# Fitting a minibinder to a helical patch on glutamate dehydrogenase

A tyrosine on a target helix offers a binder both an aromatic ring to lean against and a hydroxyl to hydrogen-bond with. One such tyrosine sat among charged and oily neighbours at this site on the NAD-specific glutamate dehydrogenase of *Caminibacter mediatlanticus*.

Target sequence: MKARYEYAKKGGNINLDSIDNSAGVNISDYEVNMKIILNKLVDEKKLTENYKNNILKELTNEVVKKVLTNSSLQSKHLSIKNPTKEEIINILNILDNTDFFKREYFYLPNNDSIDLIFKNNKIIRPAYAIIMLYNKIYKKRYLLKNNLATDEKYLFEYFPKTFVKMFRNEILNHPLKKEIIATQMVK

Starting 63-residue minibinder: SAFTEEEWDLLAEFFNMALKQGRLIDPEAALAWLEERADESEEMRKMYEAHRKFAIRNGVIEE

This is the structural model for those sequences.
């Protein structure tokens, strides 16, 4: 018990705040996915390293704005939404059958004890944030496994508007196209 | 933001076109190409000015 707690603490240095607000991770994901396109163009000698770095620099504020908007909408959802105990149990039962989720690692109760994460008939925020996070991971994997992440409008919604205007064709051929679409679909 | 929405649109249009034409491998040549065409239309002049502003801000050319 203590060793597992210290291990989780060491590995989860960005604990509940990170789960509730993943702004730092989201900014990195946007930059990585833009760099995939820009680095390919540099490797093909169609763009200089200097142009790549300057495009990323000038788009930084637009990326930050997208991340803050996403964080704000997620926080608002957690504050406003009030799922029932039955809805939470259904989600947890689905997550139990995955290879990436175990209730004990997050101190989540079994079904008979589900009241422990409710107060005044409302799920407590730390538990809801964890359950919502892993439910999104489950939905994303389901979309990808079943080849359902195909609507290209989500690519254009994911990237900064200016970046889409610069590199529309390159975005349509992104090597992680389906992964990006799935990410936007479960948002 | 350092650029207005119109300036961003002009920058994006130039980058998209120039990428297709292989003009993004020499920034000074790209800017010179635009400068030669700046008198062709108000749009081309604004596109040149937006790209020149980008190049100065990012140390590609001097003021």

All structures here were computed, and effects on binding were judged from those models rather than measured. Each variant was compared with the parent sequence, meaning the best design up to that point. Replacements always refer to the binder.

## 1. D26F + F54R

The binder's loop residue Asp26 grazed target Thr48, while Phe54, in helix 3, rested against target Tyr51, Asn54, Ile55 and Glu58. The predicted verdict was greatly reduced binding. No reliable pose emerged, perhaps because charged arginine was a poor substitute for a ring on this partly oily surface.

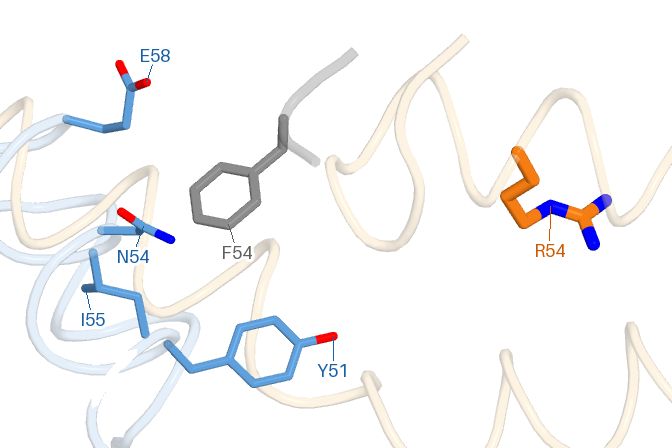
F54R overlaid on the parent's pose, with the old side chain gray, the new one orange, and target Tyr51, Asn54, Ile55 and Glu58 blue. Throughout, dashed lines are the polar contacts of just the one model drawn; some don't hold up in repeat predictions, and the text doesn't count them.

## 2. A2Y + D26L + A30L

Ala2, Asp26 and Ala30 only brushed the target, at Glu58, Thr48 and Tyr51 respectively. The binding outlook was likely very negative. The model could not place this variant confidently; bulkier hydrophobic side chains may have crowded the rim.

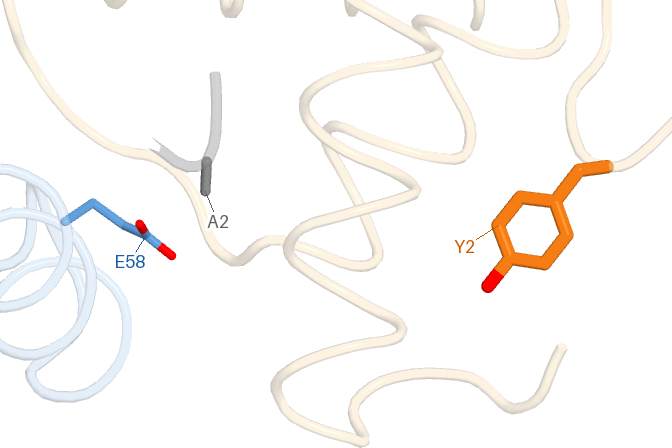
A2Y overlaid on the parent's pose, beside target Glu58.

## 3. N16D + I25A + R57K

Asn16 hydrogen-bonded to the backbone of target Met166, Ile25 lay against target Lys46, and Arg57 formed a salt bridge with target Glu58. With these replacements, the design became a much weaker binder in prediction. Its pose was uncertain. Aspartate lacks asparagine's hydrogen-bond donor and alanine offers less packing surface, so either could have contributed.

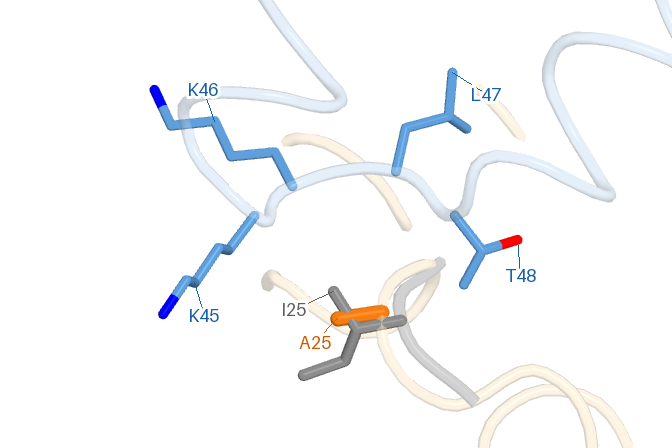
I25A beside target Lys45, Lys46, Leu47 and Thr48.

## 4. A2G + I25A + R57E

Ala2 skimmed target Glu58, Arg57 paired with that same glutamate, and Ile25 touched target Lys46. The computed verdict was reduced binding, again without a trustworthy pose. Facing acid with acid could be repulsive, although the previous variant kept a positive charge at 57 and fared worse still.

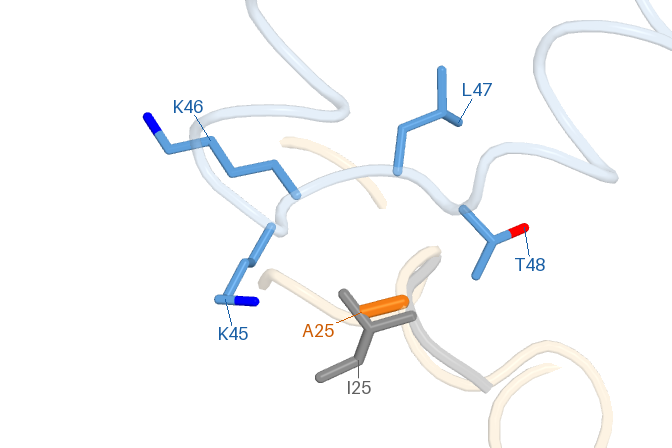
I25A with the target's Lys45 to Thr48 loop.

## 5. L19A + I25T + N58T

Leu19 nestled against target Leu41, Lys46 and Phe167, Ile25 met target Lys46, and Asn58 touched target Asn54 and hydrogen-bonded to target Glu58. The modelled outlook was strongly negative. No dependable pose was found, possibly because the replacements gave up both hydrophobic surface and polar reach.

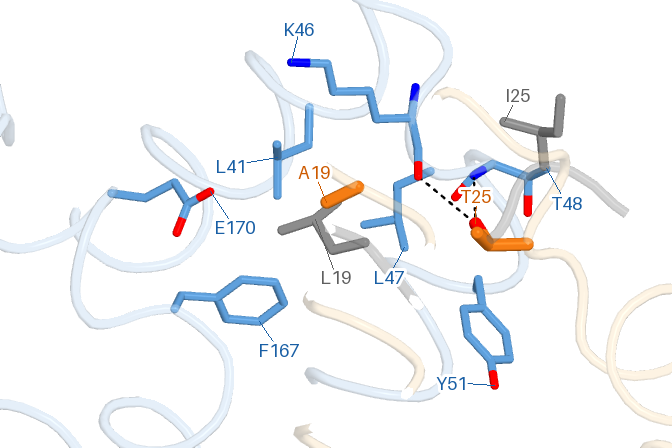
I25T and L19A with target Leu41, Lys46, Leu47, Thr48, Tyr51 and Phe167.

## 6. F15N + L19K

In helix 1, Phe15 pressed against target Tyr51, Ile55 and Met166, and Leu19 against target Leu41, Lys46 and Phe167. Once both were replaced, the design became a tighter predicted binder and the new parent sequence.

Asn15 hydrogen-bonded to Tyr51, while Lys19 reached the Met166 backbone and formed a salt bridge with target Glu170. The binder's Trp8 picked up Ile55, and its Glu5 paired with target Lys165, though Asn16 and Leu24 lost backbone hydrogen bonds. Well-matched polar partners apparently outweighed the lost packing, but neither replacement was tested alone.

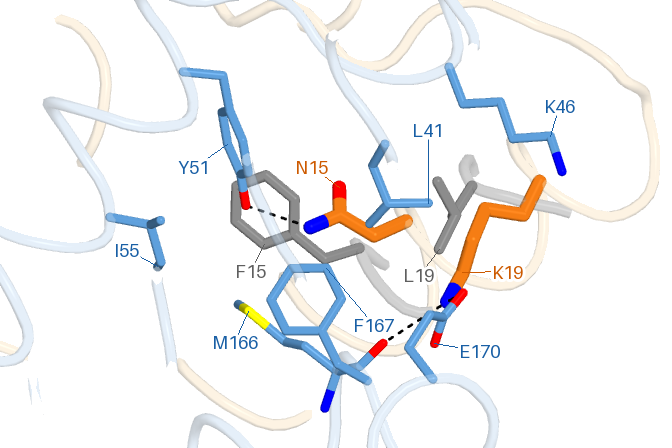
L19K and F15N with target Leu41, Lys46, Tyr51, Ile55, Met166, Phe167 and Glu170.

## 7. F3L + L24P

Phe3 leaned on target Glu58, and Leu24 lay along target Lys46, Leu47 and Thr48. The predicted verdict was sharply reduced binding. Leu3 hardly reached Glu58, Pro24 kept only Lys46, and the binder's Trp8 lost target Ile55 and Leu59. Thinner packing may have been the cause in this sequence context.

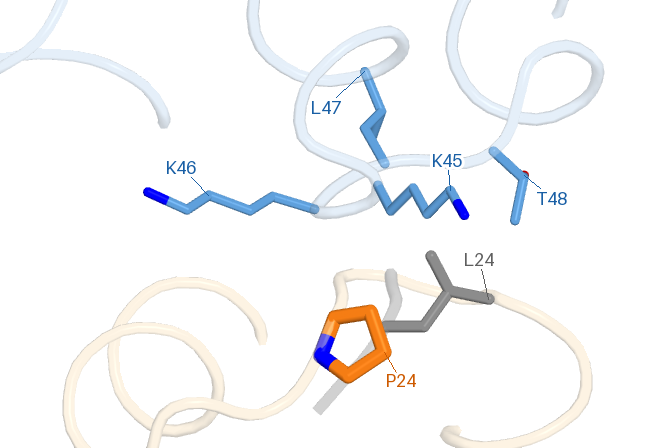
L24P beside target Lys45, Lys46, Leu47 and Thr48.

## 8. N15F + N58Q

Asn15 hydrogen-bonded to target Tyr51, and Asn58 to target Glu58. The computed binding outlook was very poor, with no credible pose. Restoring phenylalanine ruled out the side-chain bond to Tyr51, but the starting design had accommodated that ring, so the longer Gln58 or the neighbouring Lys19 may also have mattered.

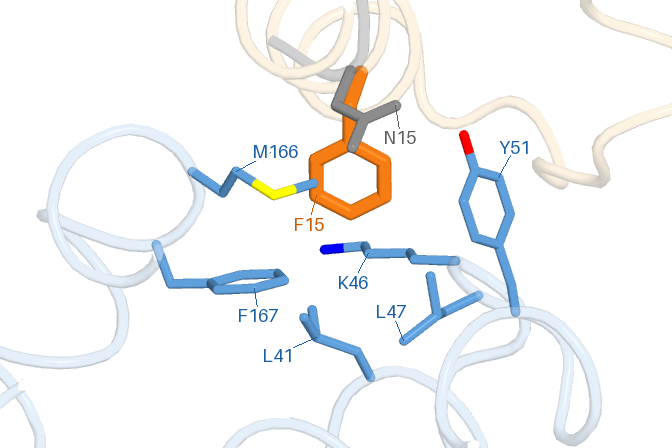
N15F with target Leu41, Lys46, Leu47, Tyr51, Met166 and Phe167.

## 9. E5Y + N16W

Glu5 formed salt bridges with target Lys161 and Lys165, while Asn16 lightly touched target Lys165 and Met166. With aromatics at both positions, the design was expected to be a far weaker binder. Its placement was unresolved. Tyrosine could not supply the negative charge, and tryptophan may have been too large.

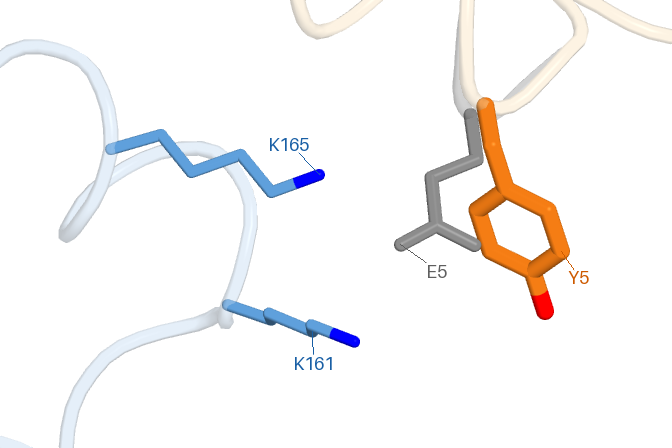
E5Y overlaid on the parent's pose, near target Lys161 and Lys165.

## 10. N16K + L24P + A30N

Asn16 grazed target Lys165 and Met166, Leu24 covered target Lys46 to Thr48, and Ala30 had no stable partner. The modelled verdict was a large loss of binding.

Neither Lys16 nor Asn30 held a contact, and Pro24 merely skimmed the target loop. The binder's Ile25 gained a backbone hydrogen bond to Thr48, but its Trp8, Lys19 and Phe54 all lost contacts, suggesting a looser overall fit.

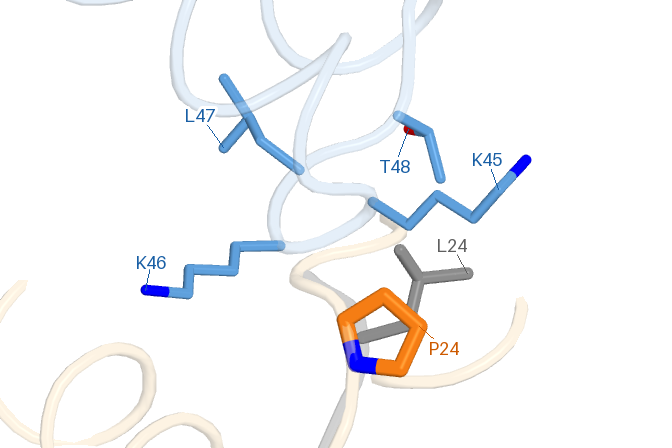
L24P with the target's Lys45 to Thr48 loop.

## 11. A12E + D26N

Ala12 sat against target Lys165 and Met166, and Asp26 hydrogen-bonded to target Thr48. The predicted outlook was heavily negative, and no convincing pose formed. Glutamate might have paired with Lys165, but perhaps lacked room; asparagine may also have been a weaker partner for Thr48.

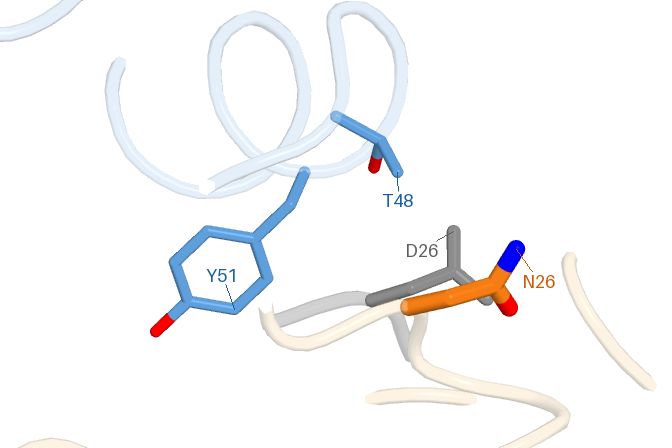
D26N overlaid on the parent's pose, near target Thr48 and Tyr51.

## 12. F3D + R57H

Both old residues engaged target Glu58, Phe3 through packing and Arg57 through a salt bridge. After the replacements, the design was computed to be a much weaker binder, with an uncertain pose. Adding an acid while swapping arginine for shorter, mostly neutral histidine probably suited the glutamate poorly.

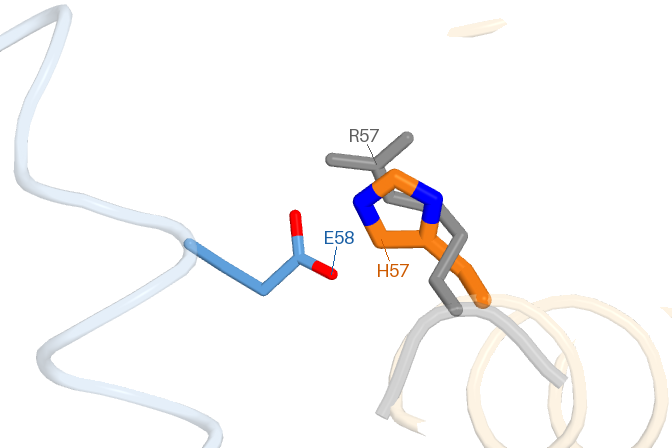
R57H beside target Glu58.

## 13. A12L + N15T

Ala12 rested on target Lys165 and Met166, and Asn15 bonded to target Tyr51. The predicted verdict was greatly reduced binding. No pose could be trusted. Leucine may have crowded the target helix, as suspected for glutamate, and threonine may have fallen short of Tyr51.

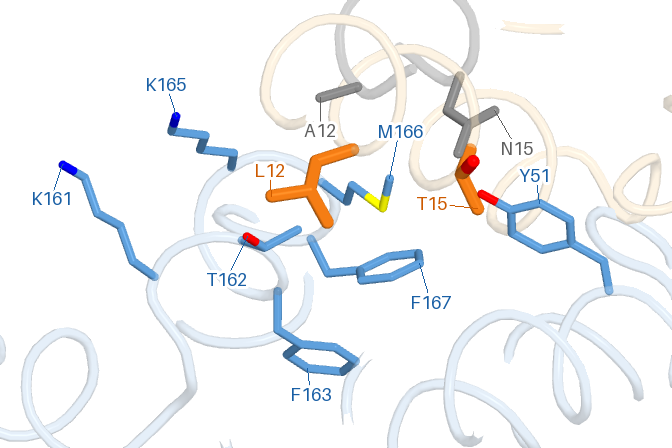
A12L and N15T overlaid on the parent's pose, with target Tyr51, Thr162, Lys165 and Met166.

## 14. L24P + I25L + A30N

Leu24 lay along target Lys46 to Thr48. Ile25 made backbone hydrogen bonds with target Lys46 and Thr48 and packed against target Leu47 and Tyr51, while Ala30 had no lasting contact. The modelled outlook was likely positive, and this became the parent sequence.

Leu25 preserved isoleucine's contacts, Pro24 touched only Lys46, and Asn30 grazed Tyr51. The binder's Asn15 added packing on Tyr51, while Trp8 lost target Ile55 and Asp26 lost its bond to Thr48. The contacts did not explain the gain. Since Pro24 had fared badly beside Ile25, it may have suited the loop better beside leucine.

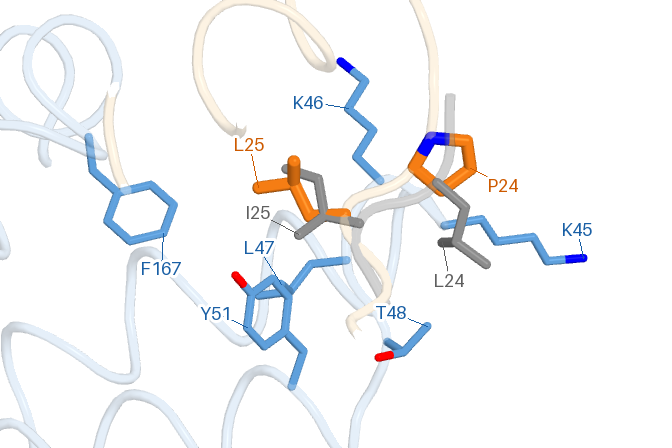
I25L and L24P with target Lys46, Leu47, Thr48 and Tyr51.

## 15. F3L + N16K

Phe3 rested on target Glu58, and Asn16 now hydrogen-bonded to the backbone of target Lys165. With both replaced, the design became a tighter binder in the model and took over as the parent sequence.

Leu3 only brushed Glu58, and Lys16 had no steady partner. Elsewhere in the binder, Trp8 regained target Ile55 but lost Leu59, Asp26 recovered its bond to target Thr48, and Pro27 met target Asn50; Ala12 and Asn15 shed some packing. The benefit was probably indirect and dependent on context, since both replacements had appeared in much poorer variants.

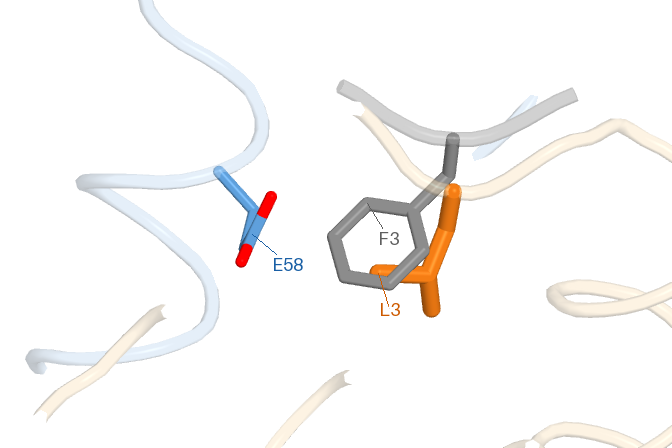
F3L beside target Glu58.

## 16. L11K + N15S + F54W

Leu11 grazed target Met166, Asn15 bonded to target Tyr51, and Phe54 lay on target Asn54, Ile55 and Glu58. The computed verdict was far weaker binding, without a reliable pose. Serine may have been too short, tryptophan too broad, or lysine unwelcome beside methionine.

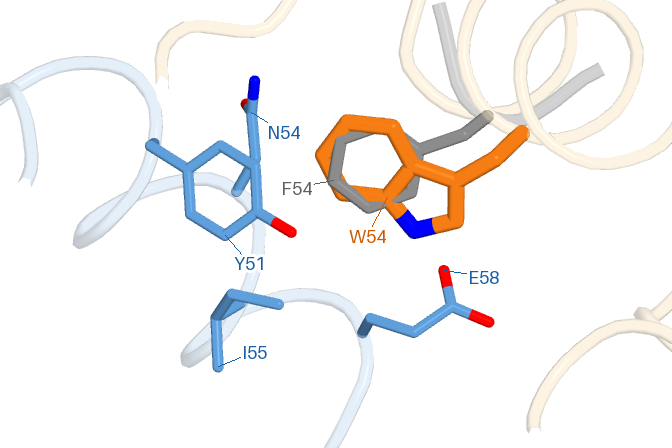
F54W with target Tyr51, Asn54, Ile55 and Glu58.

## What this target wants

Variant 15 was the best overall, carrying F3L + F15N + N16K + L19K + L24P + I25L + A30N. It had a confidently modelled interface and far better predicted binding than the starting design.

Final sequence: SALTEEEWDLLAEFNKMAKKQGRPLDPEANLAWLEERADESEEMRKMYEAHRKFAIRNGVIEE

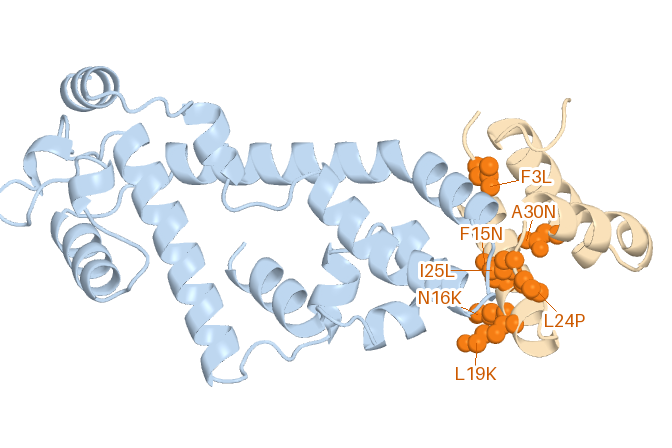
The final complex, with the target pale blue, the binder pale orange, and side chains that differ from the start as orange spheres.

The predictions favored aromatic packing around target Ile55 and Glu58, supplied by the binder's Trp8, which also reached target Thr162 and Met166, and by Phe54. Polar partners flanked them: Asn15 for target Tyr51, Arg57 and Asn58 for target Glu58, and Asp9 for target Lys165, with a small Ala12 alongside. Lys19 arrived with an improvement, but its salt bridge was not among the final contacts.

At the target's Lys46 to Thr48 loop, the models favored backbone hydrogen bonds from a sizeable aliphatic residue at binder position 25, followed by Asp26 bonding to Thr48 and Pro27 resting on Asn50 and Tyr51.

They disfavored variants that enlarged Ala12, shrank residue 25, put hydrophobic bulk at 26, added acids near target Glu58, or replaced Asn15, Phe54, Arg57 or Asn58. Because every variant combined replacements, these preferences remain inferences about combinations.